Target, an ACB domain-containing protein from Cuscuta sect. Cleistogrammica (possibly just one domain of it): MGLKEEFEEHAAKAKLLPESTPNEDQLILYGLYKQATVGKVNTDRPGIFSMKERAKWDAWKAVEGKTKDEAMNDYITKVKALHETATSS

Starting binder, a 113-residue nanobody: DVQLQASGGGSVQAGGSLRLSCVASQNISRFIVLGWYRQVPGSQRERVALILVNNPEYAGSVEGRFTISRDNAKNSIYLQMNNLKPEDSAVYYCRAGTAYDYWGQGTQVTVSS

The predicted pose of the binder on its target:
């Protein structure tokens, strides 16, 4: 299974994470996903009246130093870790 | 590999203050999650205060009493704890996270009535 195929498999598995998944972990997944699929941020930081969108943009900006392949691997790693936490309750 | 060293715990009377520090071995600006958790024996570790990149968030039980901050030049995060209550007694752990989570070794806070 290639890296892109494994990444896509784990993107699908991320949708199966429980609603109780902490917001901070969801932001991590969002930032890594955007870096993996788009690369470096290519939009301006949202304004103060869009606090949720600012948080997501900030998470993406924070990981822009990773290559797309590094972000894919990191995303896969994080999804696996979150599923392990969800099944050990 | 990132190492976190937590310090600043101790014993105080109810109503007192403490300031916790956590020093990272690497640049903390690269983490999405920075913050503090606490744990008492027999319970799960609970979130106390986080900085989500640029936004601080607090557990309801500490809002208005605790303040999280950071100093990127010193690779440090801080927790200022005011008006401490006996229920704040716990081991406090700092966290720095992205794909991988790094945890400090903990610092004990004990608040006597």
């Amino acid at each position: 299974m290639g890296l892109k195929e494994e990444f896509e498999e784990h993107a699908a598995k991320a949708k199966l994470l429980p609603e109780s998944t902490p917001n901070e972990d969801q932001l991590i997944l969002y930032g890594l996903y955007k870096q993996a699929t788009v690369g470096k941020v290519n939009t301006d930081r949202p304004g103060i009246f869009s606090m949720k969108e600012r948080a997501k943009w900030d998470a993406w900006k924070a990981v822009e130093g990773k290559t797309k392949d590094e972000a894919m691997n990191d995303y896969i790693t994080k999804v696996k870790a979150l599923h392990e936490t969800a099944t050990s309750s | 590999d990132v190492q976190l060293q937590a310090s600043g715990g101790g014993s105080v009377q109810a109503g007192g203050s403490l300031r916790l520090s956590c020093v990272a071995s690497q640049n903390i600006s690269r983490f999405i999650v920075l913050g503090w958790y606490r744990q008492v024996p027999g319970s799960q570790r609970e979130r106390v205060a986080l900085i989500l990149v640029n936004n601080p968030e607090y557990a309801g039980s500490v809002e208005g009493r605790f303040t999280i901050s950071r100093d990127n030049a010193k690779n440090s995060i801080y927790l200022q704890m005011n008006n401490l209550k006996p229920e704040d007694s716990a081991v406090y752990y700092c966290r720095a996270g992205t794909a991988y989570d790094y945890w400090g070794q903990g610092t004990q806070v004990t608040v006597s009535s």

The site was mostly helical, taking in target residues E24, D25, L27, I28, L32, D58, A59, A62, V63, D74, T77 and K78, plus R45 and K66 in loops. Numbering runs sequentially along each chain, with no antibody scheme. All structures and outcomes here were computed, so treat them as plausible predictions that nobody has checked by measurement.

At the outset, the nanobody's CDR1 lay against target I28 and its neighbours, CDR2 reached from E24 and L27 across to D58 and A62, and CDR3 met D25, D74, T77 and K78. Framework residues Y37 and R47 made polar contacts with target E24. Each trial put one mutation into the current lead, meaning the best design up to that point.

Trial 1 was D101W in CDR3, where the aspartate had formed a salt bridge with target K78. Carrying D101W, the binder was predicted to be severely impaired in binding relative to the starting design. It could not be placed on the target with any confidence. Tryptophan removed the negative charge and added a bulky ring, and either could have been responsible. D101 stayed.

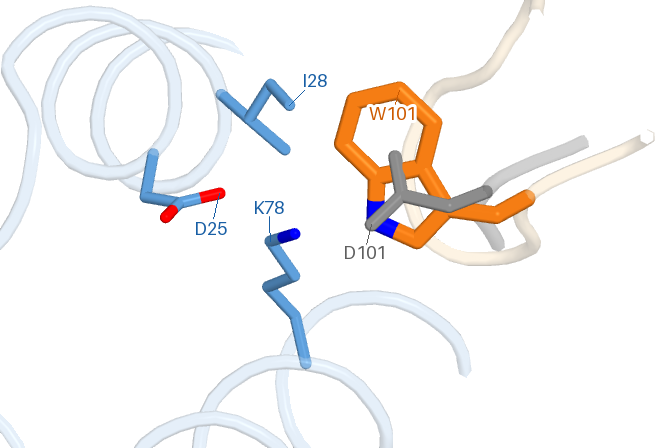
D101W near target D25, I28 and K78, with the old side chain in gray, the new one in orange and target residues in blue. The close-ups each come from a single predicted structure, whose polar contacts are dashed; the discussion ignores those that don't recur across predictions.

Trial 2 made R30K in CDR1, at an arginine that only grazed target A62. R30K was expected to leave binding about as it was, and the current lead was retained. Lysine grazed A62 in the same way. Swapping one long, positive side chain for another probably mattered little this far out on the rim of the interface.

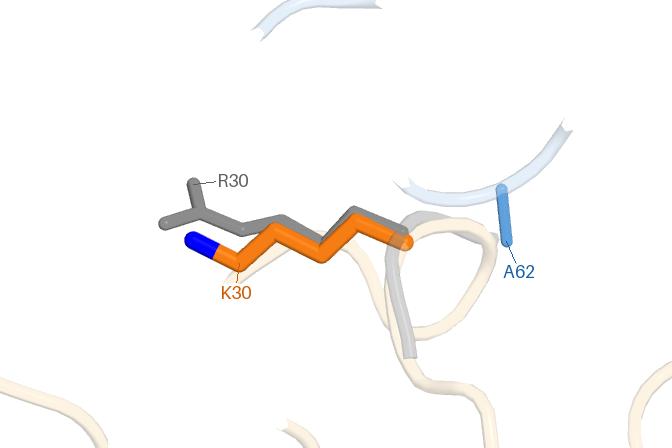
R30K beside target A62.

Trial 3 introduced G97A in CDR3, where the glycine had made marginal contact with target I28. The prediction for G97A was improved affinity for the target, and this variant became the current lead. Alanine still only brushed I28, and the hydrogen bond from binder N54 to target D58 disappeared, so the contacts did not explain the gain. One possibility is that alanine, having less backbone freedom than glycine, steadied the loop while taking up very little room.

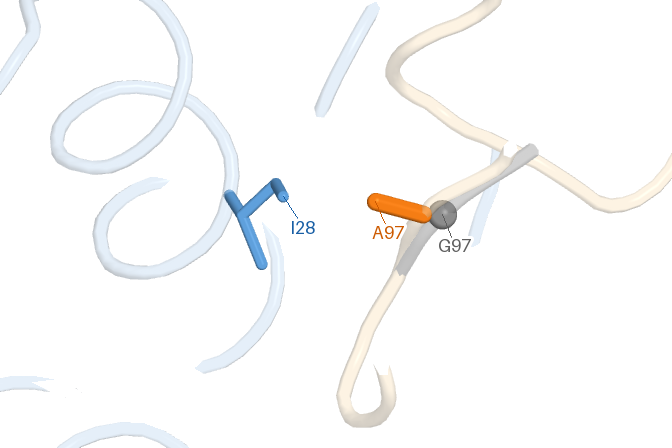
G97A next to target I28.

Trial 4 tested L52N in CDR2, replacing a leucine that rested against target L27. The modelling suggested that L52N would make the binder far less potent at binding than the current lead, so it was dropped. No reliable bound arrangement emerged. Asparagine is shorter and polar, and its amide was probably a poor substitute in a hydrophobic contact between leucines.

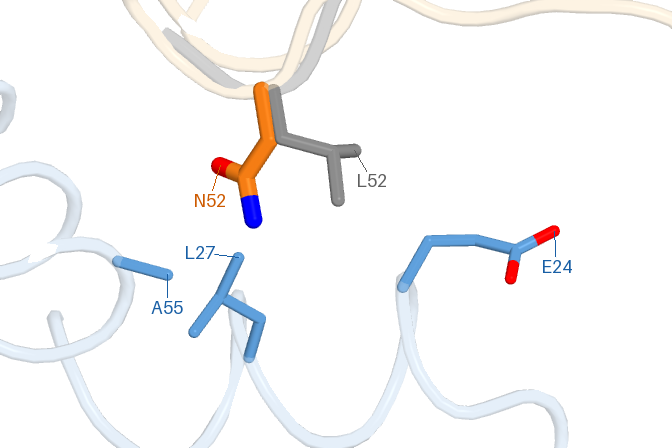
L52N, with the variant laid onto the earlier design's pose, near target E24, L27 and A55.

Trial 5 was A97L, at the CDR3 alanine that brushed target I28. With this mutation, the binder's predicted binding was greatly impaired, and A97 was kept. The model gave no trustworthy complex to inspect. Although leucine would suit an isoleucine neighbour chemically, the likely problem was space: a spot that accepted a methyl group may have had no room for a branched chain.

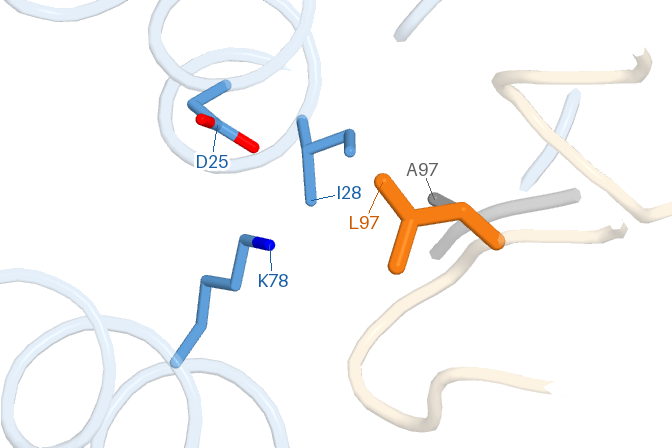
A97L among target D25, I28 and K78.

Trial 6 made T98D, one step along CDR3, where threonine lightly touched target I28 and K78. T98D was expected to leave binding essentially unchanged and was not carried forward. Aspartate kept the same faint contacts and formed no salt bridge with K78. A nearby lysine was evidently not enough to make an acid useful, perhaps because the charged groups were not positioned to pair.

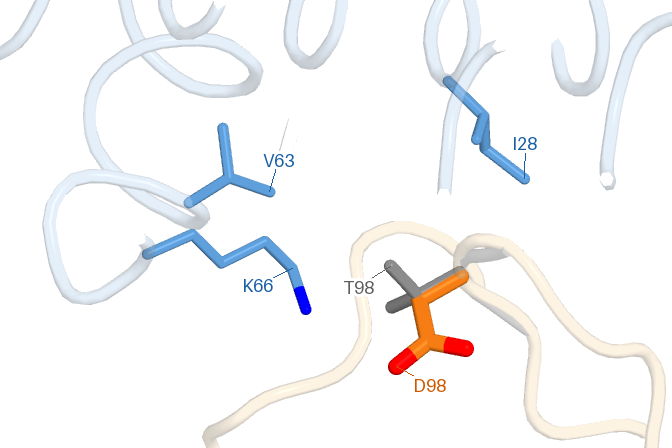
T98D with target I28, V63 and K66.

Trial 7 introduced R95L in CDR3. The arginine had formed a salt bridge with target D25, while also sitting close to the like charge of target K78. R95L was predicted to weaken affinity sharply, so the arginine remained. The variant had no dependable docked position. Leucine would have removed any repulsion from K78, but it could not pair with D25, which suggests that the salt bridge was worth more than the repulsion cost.

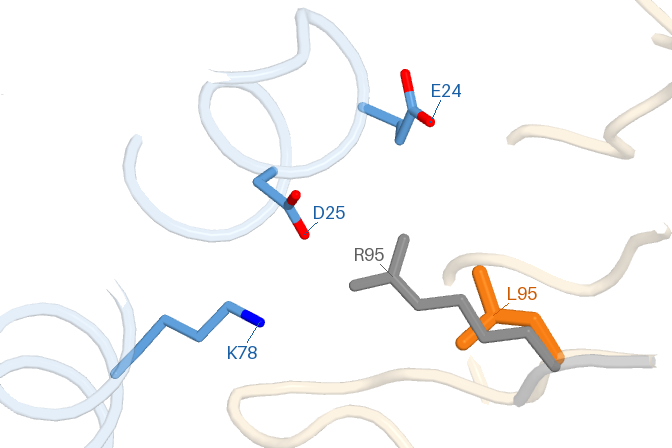
R95L, with the variant superimposed on the earlier design's pose, near target E24, D25 and K78.

Trial 8 tested V33N in CDR1, where valine nestled against target E24 and I28. By the model's estimate, V33N rendered the binder much less potent at binding than the current lead, and it was set aside. How it would sit on the target was left uncertain. Asparagine is not far from valine in size, so the likely trouble was putting a polar group where a compact hydrocarbon had covered I28.

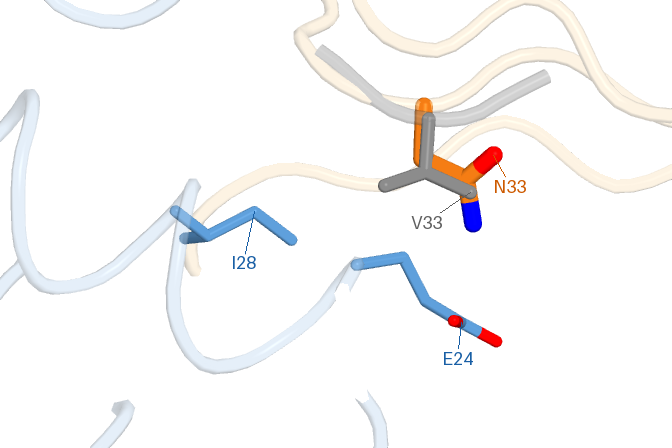
V33N beside target E24 and I28.

Trial 9 was A97K, again replacing the alanine at the edge of target I28. Carrying A97K, the binder was computed to bind far more weakly, and the current lead stood.

The new contacts looked attractive on their own. Lysine lay against target E24 and I28 and formed salt bridges with E24 and D25, though it also approached the positive K78. Binder V53 gained contact with target A59, N54 regained its hydrogen bond to D58, and R95 paired with E24. However, binder I32 lost target V63, V33 lost I28, and Y37 lost its hydrogen bond to E24. As with leucine, the larger side chain probably did not fit, and here the extra salt bridges seemed to come at the expense of CDR1's hydrophobic packing.

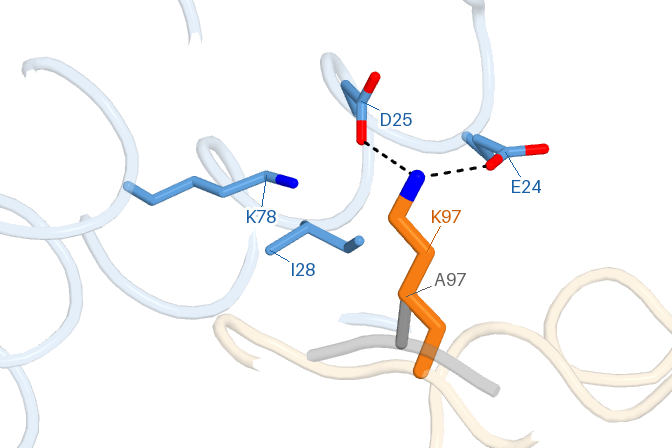
A97K among target E24, D25, I28 and K78.

Trial 10 made I32L in CDR1, where isoleucine sat against target I28, A59 and V63. I32L was expected to weaken binding substantially and was not kept. Leucine held on to I28 and V63 but exchanged A59 for A62, while binder R95 picked up a salt bridge with target E24. That modest rearrangement did not fully account for so large a loss. The two residues are isomers that branch at different carbons, so this patch appeared to be sensitive to shape as well as hydrophobicity.

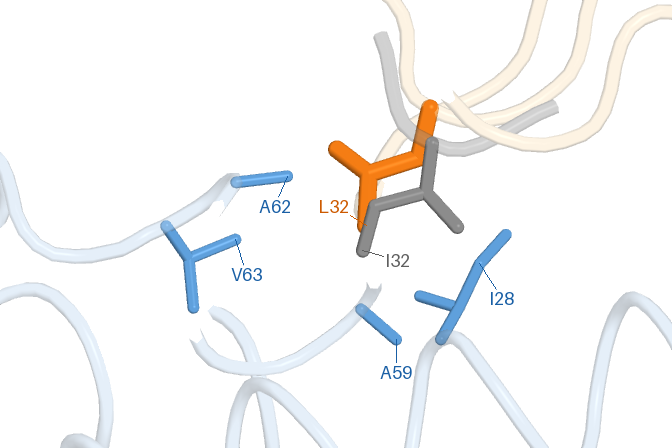
I32L against target I28, A59, A62 and V63.

Trial 11 introduced L52A, at the CDR2 leucine in contact with target L27. The forecast for L52A was a large drop in affinity, so leucine stayed. Alanine hardly reached L27, and the return of the hydrogen bond between binder N54 and target D58 did not compensate. Taken with the asparagine result, this suggested that the position needed a nonpolar side chain long enough to span the gap.

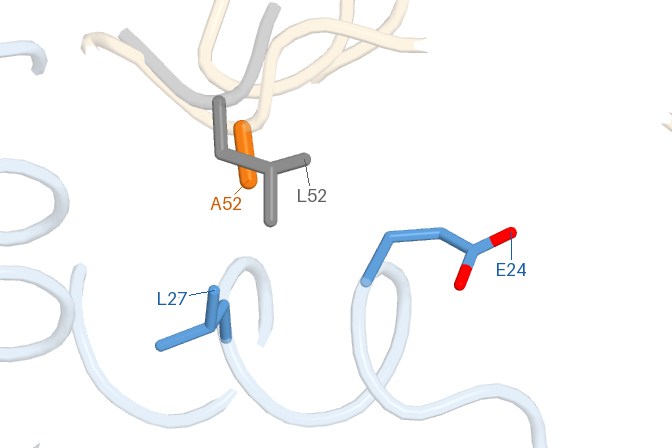
L52A near target E24 and L27.

Trial 12 tested E57D in CDR2, at a glutamate with no persistent contact with the target. The model indicated that E57D could make the binder more potent at binding, and it joined G97A in the current lead. Aspartate made no lasting contact either, leaving the gain unexplained by the interface. The shorter acid may have influenced the conformation of CDR2, but that is only a guess.

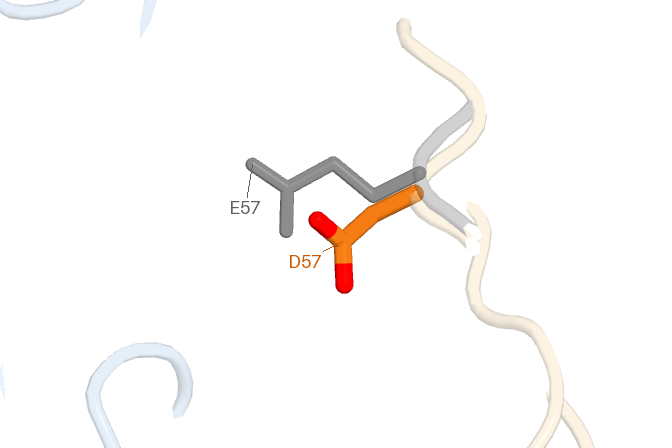
E57D, with no target residue close enough to be drawn.

Trial 13 was V33R, at the CDR1 valine lying against target E24 and I28. With arginine there, the binder was predicted to be heavily impaired in binding, and the mutation was discarded. No convincing complex was obtained. Arginine could in principle have paired with E24, but it is long and charged. Together with V33N, the result pointed to a snug, nonpolar position despite the acid next door.

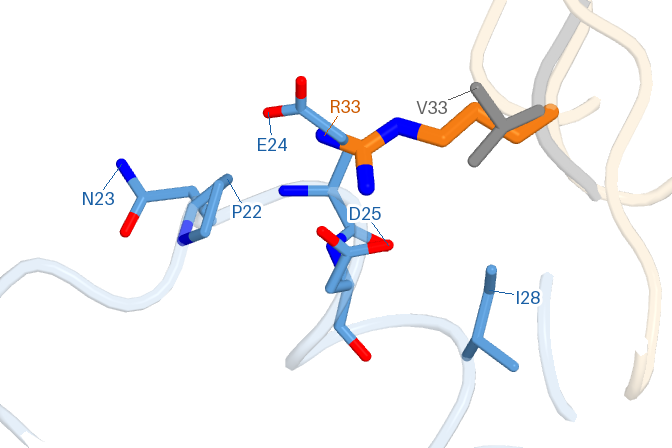
V33R, with the variant placed in the earlier design's pose, near target P22, N23, E24, D25 and I28.

Trial 14 made L52M, once more replacing the leucine against target L27. L52M was expected to weaken binding, though less drastically than asparagine or alanine had, and the current lead was unchanged. Methionine maintained the L27 contact and also reached target E24. Its length and hydrophobicity probably preserved part of leucine's contribution, while its flexible, unbranched chain fitted less well.

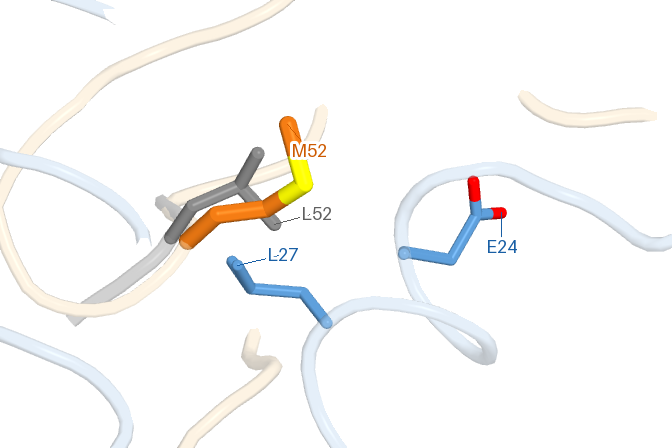
L52M against target E24 and L27.

Trial 15 introduced V53Q in CDR2, where valine leaned on target D58 and A62. V53Q was calculated to lower affinity greatly, so V53 was retained. Glutamine still lay against D58, but it gained no hydrogen bond there and lost A62. A short, branched hydrocarbon was probably a better match for the small alanine on that helix than a longer, polar side chain.

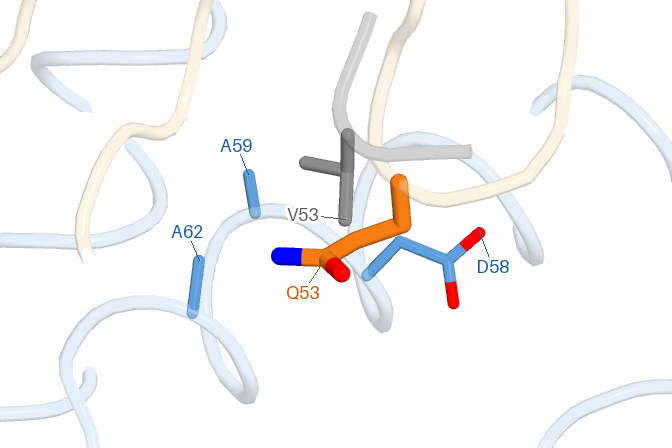
V53Q near target D58, A59 and A62.

Trial 16 tested T98L in CDR3, where the current lead's threonine skimmed target I28, V63 and K78. In the prediction, T98L rendered the binder more potent at binding, and it was adopted. Leucine settled against V63, a backbone hydrogen bond linked this position to K78, and neighbouring binder A99 gained contact with target T77. Where aspartate had changed little, a larger nonpolar side chain apparently reached hydrophobic surface that threonine had left underused.

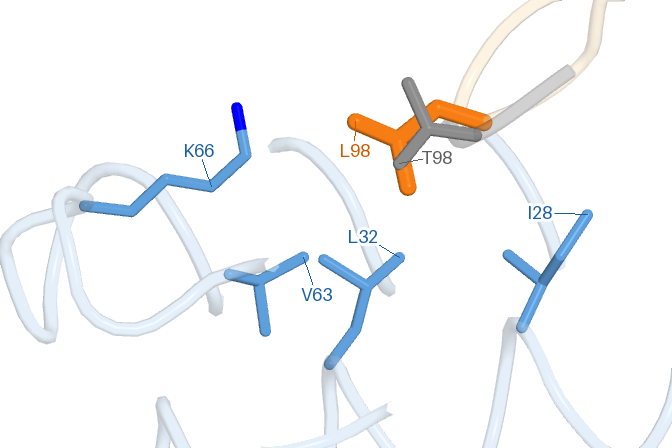
T98L among target I28, L32, V63 and K66.

The best design overall carried E57D, G97A and T98L. It was predicted to bind far better than the starting nanobody, and its interface was modelled with confidence.

Final sequence: DVQLQASGGGSVQAGGSLRLSCVASQNISRFIVLGWYRQVPGSQRERVALILVNNPDYAGSVEGRFTISRDNAKNSIYLQMNNLKPEDSAVYYCRAALAYDYWGQGTQVTVSS

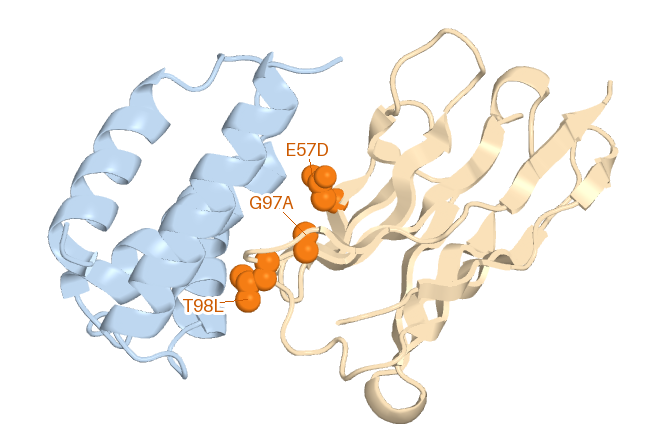
The whole final complex, with the target in pale blue, the binder in pale orange and the side chains that differ from the start as orange spheres.

For this target, the predictions favor closely fitted aliphatic side chains over its hydrophobic surface. On the binder, that means isoleucine at 32 against target I28, A59 and V63, valine at 33 against E24 and I28, leucine at 52 against L27, valine at 53 against D58 and A62, and leucine at 98 against V63. Position 97 is best kept small, with alanine preferred. Aspartate is favored over glutamate at 57, for no reason visible in the contacts.

Around that packing, the predictions favor keeping binder R95 paired with target D25 and binder D101 with target K78, even though each also lies near a like charge. The final model also had binder Y37 and L50 on target E24, N55 hydrogen-bonded to D58, A99 on D74 and T77, and Y100 on T77, but those positions were never varied.

The changes to avoid, going by the models, are polar or charged residues at 33, 52 and 53, bulk at 97, and hydrophobic replacements for R95 or D101. Even conservative swaps at 32 and 52 were predicted to cost affinity, and extra salt bridges did not rescue a variant whose hydrophobic packing had been disturbed.